# Fitting an antibody to the iron-only hydrogenase system regulator

This site on the iron-only hydrogenase system regulator mixes acidic, basic and nonpolar side chains across helices and loops. A binder, here an antibody Fv, must cover that surface while compensating polar groups for the water they lose.

Target: MQDHIILGIHIINRMKDAVQIQAIFSEFGCHIKTRLGLHDVDANACSPSGIVLLEIYGGIEIAEKMKAKLAAIPGVEVQMMHFAH

Starting design: VH: DVQLQESGPSLVKPSQTLSLTCSVTGDSIRRGALSWIRKFPGNRLEYMGYVIDRDNTYYNPSLKSRISITRDTSKNQYYLDLNSVTTEDTATYYCANLLHDYWGQGTLVTVSA VL: DIVLTQSPATLSVTPGNSVSLSCRASQSVYAGLHWYQQKSHESPRLLIKAASTLESGIPSRFSGSGSGTDFTLSINSVETEDFGMYFCQQDLLSPSTFGGGTKLEIK

In silico complex, binder last:
Amino acid sequence: MQDHIILGIHIINRMKDAVQIQAIFSEFGCHIKTRLGLHDVDANACSPSGIVLLEIYGGIEIAEKMKAKLAAIPGVEVQMMHFAH
Amino acid sequence: DVQLQESGPSLVKPSQTLSLTCSVTGDSIRRGALSWIRKFPGNRLEYMGYVIDRDNTYYNPSLKSRISITRDTSKNQYYLDLNSVTTEDTATYYCANLLHDYWGQGTLVTVSA
Amino acid sequence: DIVLTQSPATLSVTPGNSVSLSCRASQSVYAGLHWYQQKSHESPRLLIKAASTLESGIPSRFSGSGSGTDFTLSINSVETEDFGMYFCQQDLLSPSTFGGGTKLEIK
């Protein structure tokens, strides 16, 4: 049974470093099974922040590498849900 | 403890293929990631590429299509093949798991006629 | 490719004194810069990851600072076992690249 790994990525300003963030996603594209974008909705304003959920294929070491690269960008927070089997 | 050890010939002639093995003990490589890094005379380091789960690879464009990184999970080994070598490929070659900072001891490969 | 320029190339120091080593990137790597030590006839050893995070087991006299393009490795009160080569590495964007190194030697 394969481990199940989800990366939760909170991006405070999606536009600021979009090129660098997309480059990281593209580097690991074969390891991203599912990508889901979530946006904050506010009655007073549209928020530039958002959450991306990535279902990772390829094990914990790939997920840790992706997390480390993304977390190096200011305003990007990464949390991992790891269901070891 | 996890240990990595490089092995292979120390001398390779120009135009031949340089072939190295990285043997891993202390853990299965099935879900692991392994990088190859080389250090040239003069202390310049070059990241060569990696192989990860399901044999997905990344290769440094500077090595063009000369490089192949593979693994055999039944032998718990990783392999580096570098084709068409020249004297400029003389270096100490390392296998490493950079996430956990595990490195082999390095093996010097000299390319000379 | 992102070029990392380390300076000085060689740094001579008397044990007990403090030093700073510089790494400058050709474009921003944010905090995605790591510092390695390599002593003669040994493999590289990670000291600092992500610009400023001290790796487990590394003495607290080592510290890292900086972000973007300018990074510094500091060693407070250099000890004799600290002599050797120091490399910075960026692993933010492919290909990963290394600096040319700084040799720390006894004065």
């Amino acid at each position: 049974m394969q481990d199940h790994i989800i990366l939760g990525i909170h991006i405070i300003n999606r536009m600021k470093d979009a090129v660098q963030i997309q480059a990281i996603f593209s580097e690991f594209g074969c390891h991203i099974k599912t990508r889901l974008g979530l946006h904050d909705v506010d009655a007073n304003a549209c928020s530039p922040s958002g959450i991306v959920l990535l279902e990772i294929y390829g094990g914990i070491e790939i997920a840790e590498k992706m997390k480390a690269k993304l977390a190096a960008i200011p305003g990007v927070e990464v949390q991992m849900m790891h269901f070891a089997h | 403890d996890v240990q990595l050890q490089e092995s292979g010939p120390s001398l390779v002639k120009p135009s031949q293929t340089l072939s190295l093995t990285c043997s891993v003990t202390g853990d299965s490589i099935r879900r692991g990631a392994l990088s190859w890094i080389r250090k040239f005379p003069g202390n310049r380091l070059e990241y060569m590429g990696y192989v990860i789960d399901r044999d997905n690879t990344y290769y440094n464009p500077s090595l063009k299509s000369r490089i192949s990184i593979t693994r055999d999970t039944s032998k718990n080994q990783y392999y580096l093949d570098l084709n068409s070598v020249t004297t400029e490929d003389t270096a100490t070659y390392y296998c490493a798991n950079l996430l956990h900072d595990y490195w082999g001891q390095g093996t010097l490969v000299t390319v000379s006629a | 490719d992102i070029v990392l320029t380390q300076s000085p190339a060689t740094l001579s120091v008397t044990p007990g004194n403090s030093v700073s080593l510089s790494c400058r990137a050709s474009q921003s790597v944010y905090a995605g810069l790591h510092w390695y030590q390599q002593k003669s006839h040994e493999s590289p050893r990670l000291l600092i990851k992500a610009a400023s995070t001290l790796e487990s087991g590394i003495p607290s006299r080592f510290s890292g600072s900086g972000s973007g393009t300018d990074f510094t490795l500091s060693i407070n009160s250099v000890e004799t076992e600290d002599f050797g080569m120091y490399f910075c590495q960026q692993d933010l964007l492919s290909p990963s690249t290394f600096g040319g190194g700084t040799k720390l030697e006894i004065k």

Nothing here is measured: all structures and outcomes are computed predictions. HC and LC mark the binder's heavy and light chains, each numbered sequentially; residues without either label belong to the target. Each variant is made from and compared with the working design, the best so far.

## HC R31→L

HC R31 hydrogen-bonds to the backbone of M1. Is the leucine variant predicted to bind more tightly or more loosely?

Result: More loosely, by prediction, so the starting design stays. No reliable pose emerges, but losing arginine's hydrogen bond or charge may matter in this setting.

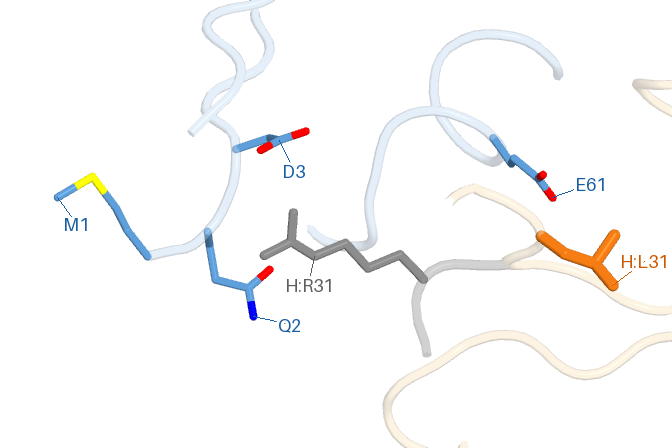
HC R31→L overlaid on the earlier pose near M1, D3 and E61, with the old side chain gray, the new orange and target residues blue. In every panel, a dashed line is a polar contact in that particular model; the text follows the consensus of the predictions, so the two can differ.

## HC Y50→N + LC A31→W

HC Y50 grazes E27, F28 and K65; LC A31 rests against A72, their backbones hydrogen-bonded. Would these replacements hurt predicted binding?

Result: Yes, they are predicted to hurt badly, and both are dropped. The pose is uncertain; either the lost ring or the added bulk could be responsible.

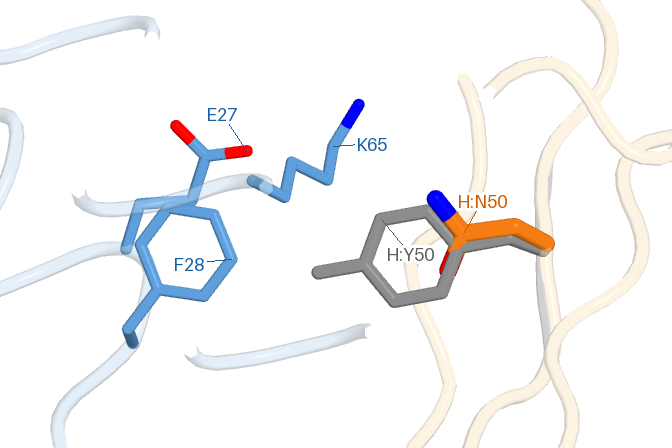
HC Y50→N overlaid on the earlier pose near E27, F28 and K65.

## HC A33→L

HC A33 hydrogen-bonds to E61 through its backbone. Is this variant expected to keep, gain or lose binding?

Result: A large gain is expected, making this the working design. The backbone bond persists, HC Y50 now meets I62, and HC I52 trades H31 for E61. Leucine probably fills space and helps its neighbors settle.

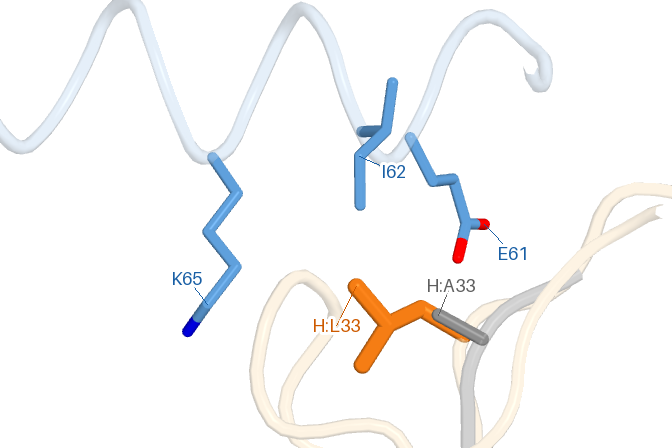
HC A33→L beside E61, I62 and K65.

## HC G32→R + LC A31→K

HC G32 scarcely reaches E61, while LC A31 holds A72. Any predicted binding penalty?

Result: Essentially none is predicted, and no bonus either, so the working design stands. Arginine forms a salt bridge with E61, lysine preserves the A72 contacts, and HC N56 hydrogen-bonds to H31. Lost packing, of HC I52 against E61 and HC R54 against Y57, may offset the gains.

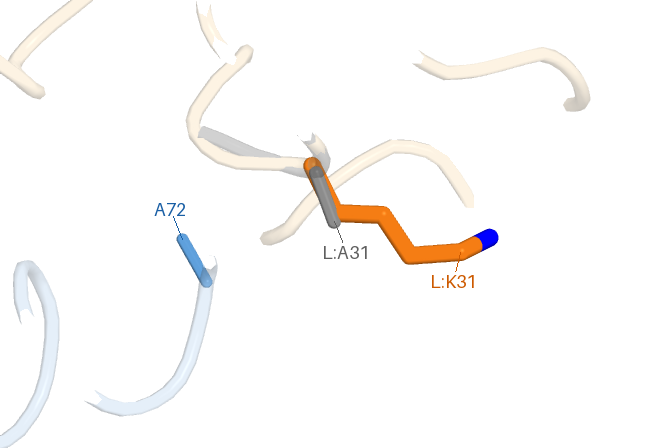
LC A31→K beside A72.

## LC Q27→K

LC Q27 has no lasting target contact. Does lysine tighten or loosen modelled binding?

Result: Modelled binding loosens, so glutamine stays. Lysine finds no steady partner either; HC L99 gains K65 while HC R54 loses Y57. These contacts do not clearly explain the decline.

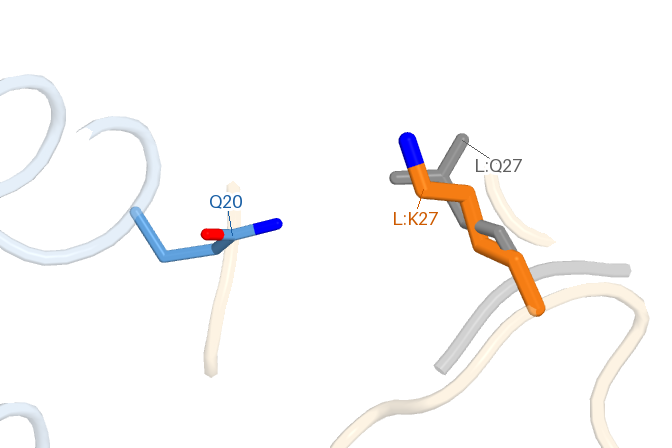
LC Q27→K shown with Q20.

## LC Y30→K + LC L92→A

LC Y30 hydrogen-bonds to D17 and lies against D17, Q20, I73 and P74. The LC L92 backbone bonds to K69. Would this pair weaken predicted binding?

Result: Yes, severe weakening is predicted, and the pair is discarded. There is no dependable pose. Losing tyrosine's broad face is a plausible cause, though the shortened leucine may contribute.

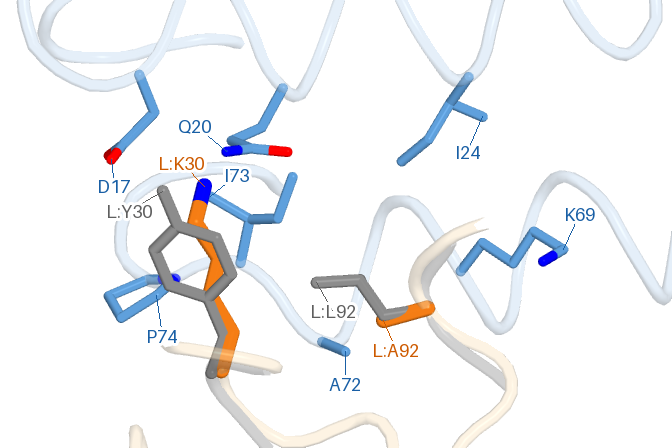
LC Y30→K + LC L92→A overlaid on the earlier pose near D17, Q20, K69, I73 and P74.

## HC R31→H + LC G32→F

In the working design, HC R31 forms a salt bridge with D3, and LC G32 skims A72. Should we expect binding to hold, rise or fall?

Result: It is expected to fall, so neither replacement is kept. Histidine only brushes G59 and E61. Phenylalanine presses against A68, K69 and A72, but LC A31 loses A72 and LC D91 loses its K69 salt bridge. The ring may crowd out these contacts, outweighing new packing elsewhere.

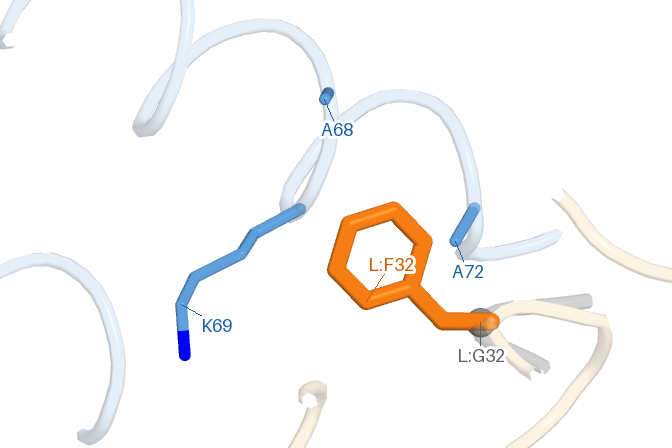
LC G32→F beside A68, K69 and A72.

## HC R54→I

HC R54 leans on Y57. Any cost to computed binding from isoleucine?

Result: No real cost or benefit is computed, and arginine stays. Isoleucine also meets Y57, although HC I52 loses E61. This contact apparently needs no positive charge.

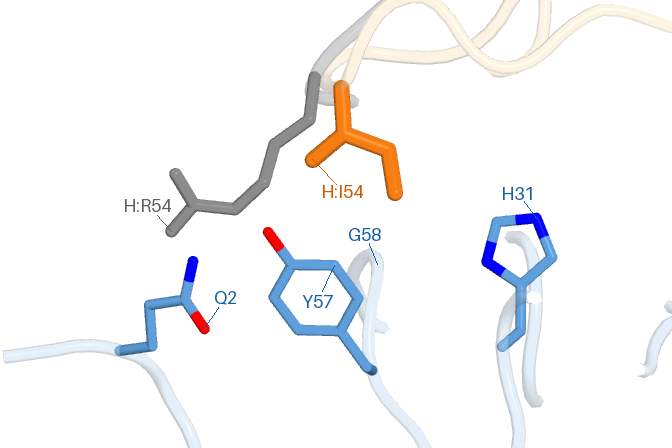
HC R54→I near Q2, H31, Y57 and G58.

## HC Y50→I

HC Y50 sits against I62. Is the predicted hold tighter or looser with isoleucine?

Result: Far looser in the prediction, with no trustworthy pose, so tyrosine stays. Together with the earlier asparagine variant, this suggests that tyrosine's ring or hydroxyl matters beyond simple hydrophobicity.

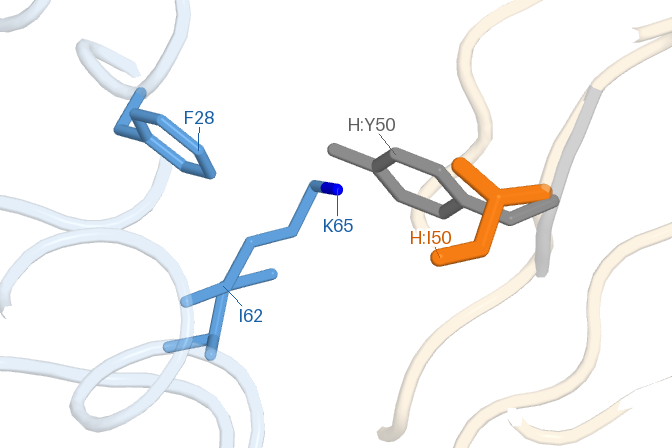
HC Y50→I overlaid on the earlier pose near F28, I62 and K65.

## HC G32→R + HC I52→A

HC G32 grazes E61, and HC I52 contacts E61 and I62. Would these replacements harm modelled binding?

Result: No, they are predicted to help, and both enter the working design. Arginine lies along E61 and forms a salt bridge with it, alanine retains I62, and LC L93 reaches A23. Since the same arginine brings no net gain alongside LC A31→K, the smaller alanine may give it room, though neither replacement is tested alone.

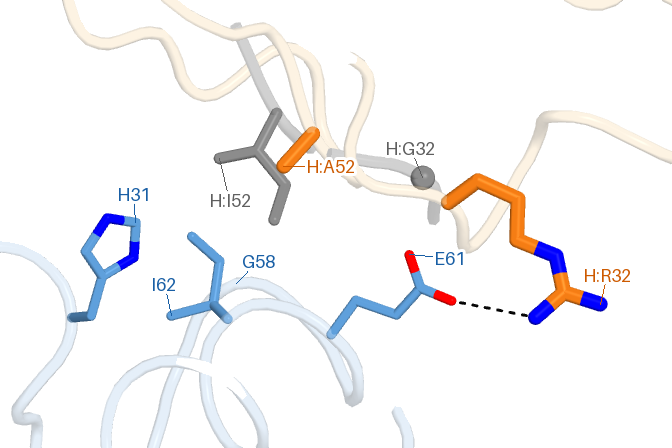
HC G32→R + HC I52→A near H31, G58, E61 and I62.

## HC R31→T + HC N56→L

HC R31 pairs with the charge of D3, and HC N56 touches H31. Is predicted binding kept, gained or lost?

Result: A gain is predicted, and both replacements carry forward. Threonine gives up D3 and merely brushes E61, while leucine spans H31 and Y57. HC Y50 gains a hydrogen bond to H31, HC D53 a backbone bond to G58, and HC L33 contact with K65; LC L93 loses A23. Better packing may outweigh the lost salt bridge, and HC R32 may make its neighbor's charge dispensable.

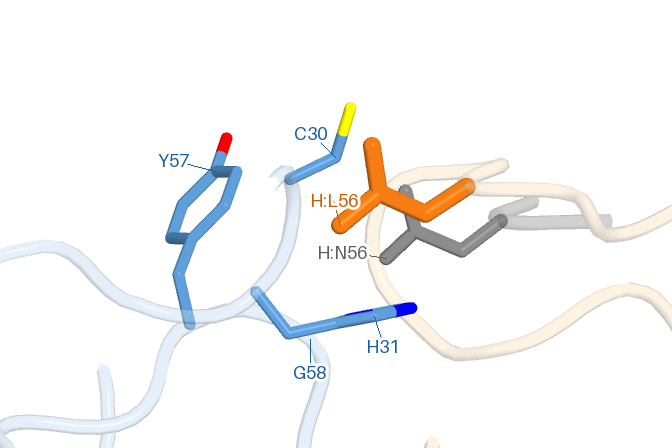
HC N56→L near C30, H31, Y57 and G58.

## HC D53→G

HC D53 nestles against G58 and G59, bonding backbone to backbone with G58. Any penalty in predicted binding?

Result: Yes, a penalty is predicted, so aspartate stays. The backbone bond survives, but the packing disappears and HC R54 loses Q2. Glycine may also leave the loop too flexible.

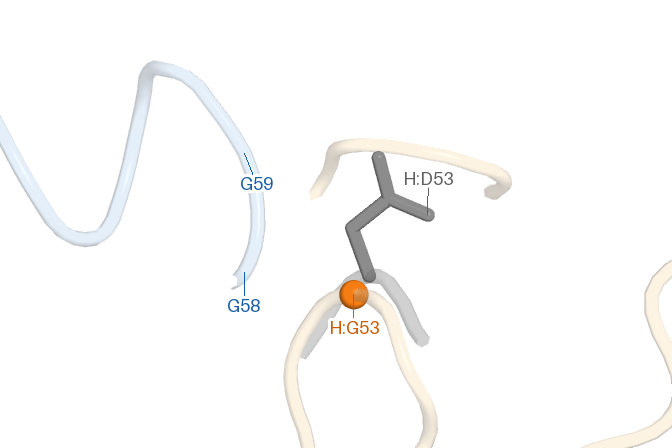
HC D53→G beside G58 and G59.

## LC A31→S

LC A31 touches A72 and shares a backbone hydrogen bond with it. Is serine expected to bind more tightly or more loosely?

Result: Neither; expected binding is about the same, and alanine stays. Serine keeps the backbone bond and exchanges packing for a hydrogen bond to the A72 backbone, apparently an even trade.

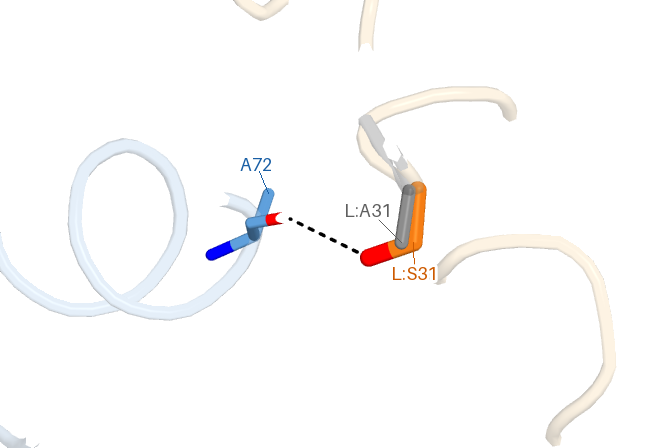
LC A31→S beside A72.

## HC D53→G + LC D91→L

HC D53 contacts G58 and G59. LC D91 forms salt bridges with K65 and K69, plus a backbone bond to K69. Would this pair hurt computed binding?

Result: Yes, the computed loss is large, and both are dropped. The backbone bonds remain and HC Y50 adds packing with H31, but the G58 and G59 packing and the lysine salt bridges vanish. Because HC D53→G alone costs less, the lost charge pairing probably adds to the damage.

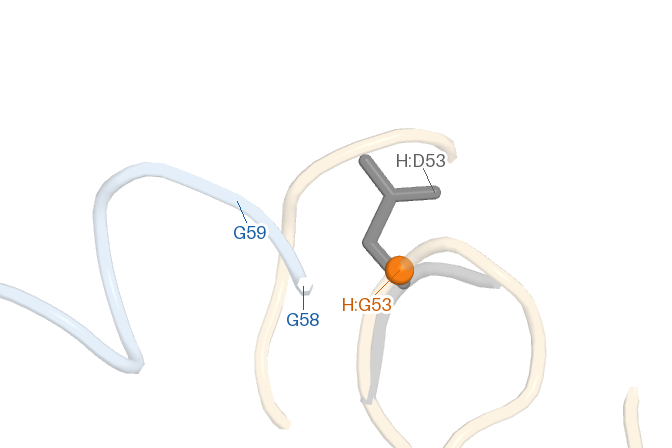
HC D53→G shown with G58 and G59.

## HC R32→H + LC D91→W

HC R32 pairs with acidic E61, and LC D91 with basic K65 and K69. Is this variant predicted to keep, gain or lose binding?

Result: It is predicted to lose a great deal, and is set aside. Histidine contacts I60 and E61, tryptophan contacts A68 and K69, and both make backbone hydrogen bonds. However, their salt bridges are gone, and HC L33 loses K65. Added packing seemingly cannot replace complementary charge here.

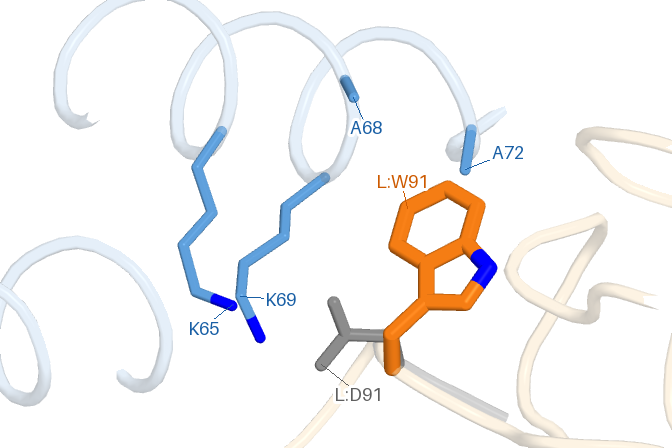
LC D91→W near K65, A68, K69 and A72.

## What this target wants from a binder

The best design carries HC R31→T + HC G32→R + HC A33→L + HC I52→A + HC N56→L, with the light chain unchanged. Its interface is modelled with confidence, and it is predicted to bind far better than the start.

Final design: VH: DVQLQESGPSLVKPSQTLSLTCSVTGDSIRTRLLSWIRKFPGNRLEYMGYVADRDLTYYNPSLKSRISITRDTSKNQYYLDLNSVTTEDTATYYCANLLHDYWGQGTLVTVSA VL: DIVLTQSPATLSVTPGNSVSLSCRASQSVYAGLHWYQQKSHESPRLLIKAASTLESGIPSRFSGSGSGTDFTLSINSVETEDFGMYFCQQDLLSPSTFGGGTKLEIK

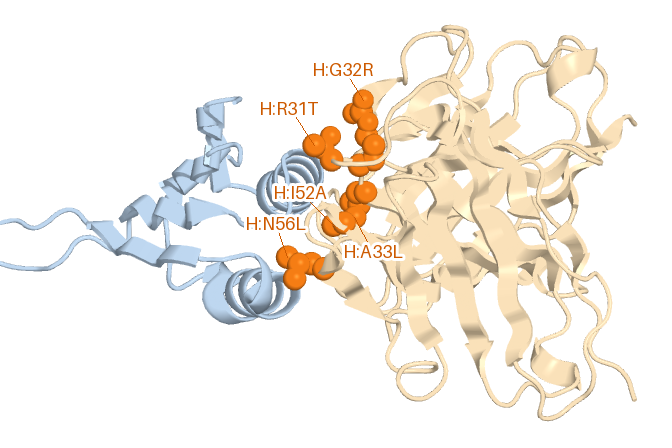
The final complex, with the target pale blue, the binder pale orange and the replaced side chains as orange spheres.

The predictions favor complementary charges: aspartate at LC 91 facing K65 and K69, and arginine at HC 32, accompanied by alanine at HC 52, facing E61. HC N97 and HC H100 also hydrogen-bond to E61, though neither is varied.

Around I62, H31 and Y57, they favor leucine at HC 33, tyrosine at HC 50 and leucine at HC 56, the last tested only with threonine at HC 31. They also support keeping HC D53 against G58 and G59, and probably LC Y30 across D17, Q20, I73 and P74. HC 54 tolerates isoleucine, and LC 31 serine.

The predictions argue against removing either tyrosine, putting glycine at HC 53 or lysine at LC 27, and making LC 91 nonpolar. Bulky rings at LC 31 or LC 32 are also suspect, although each appears only in a paired replacement.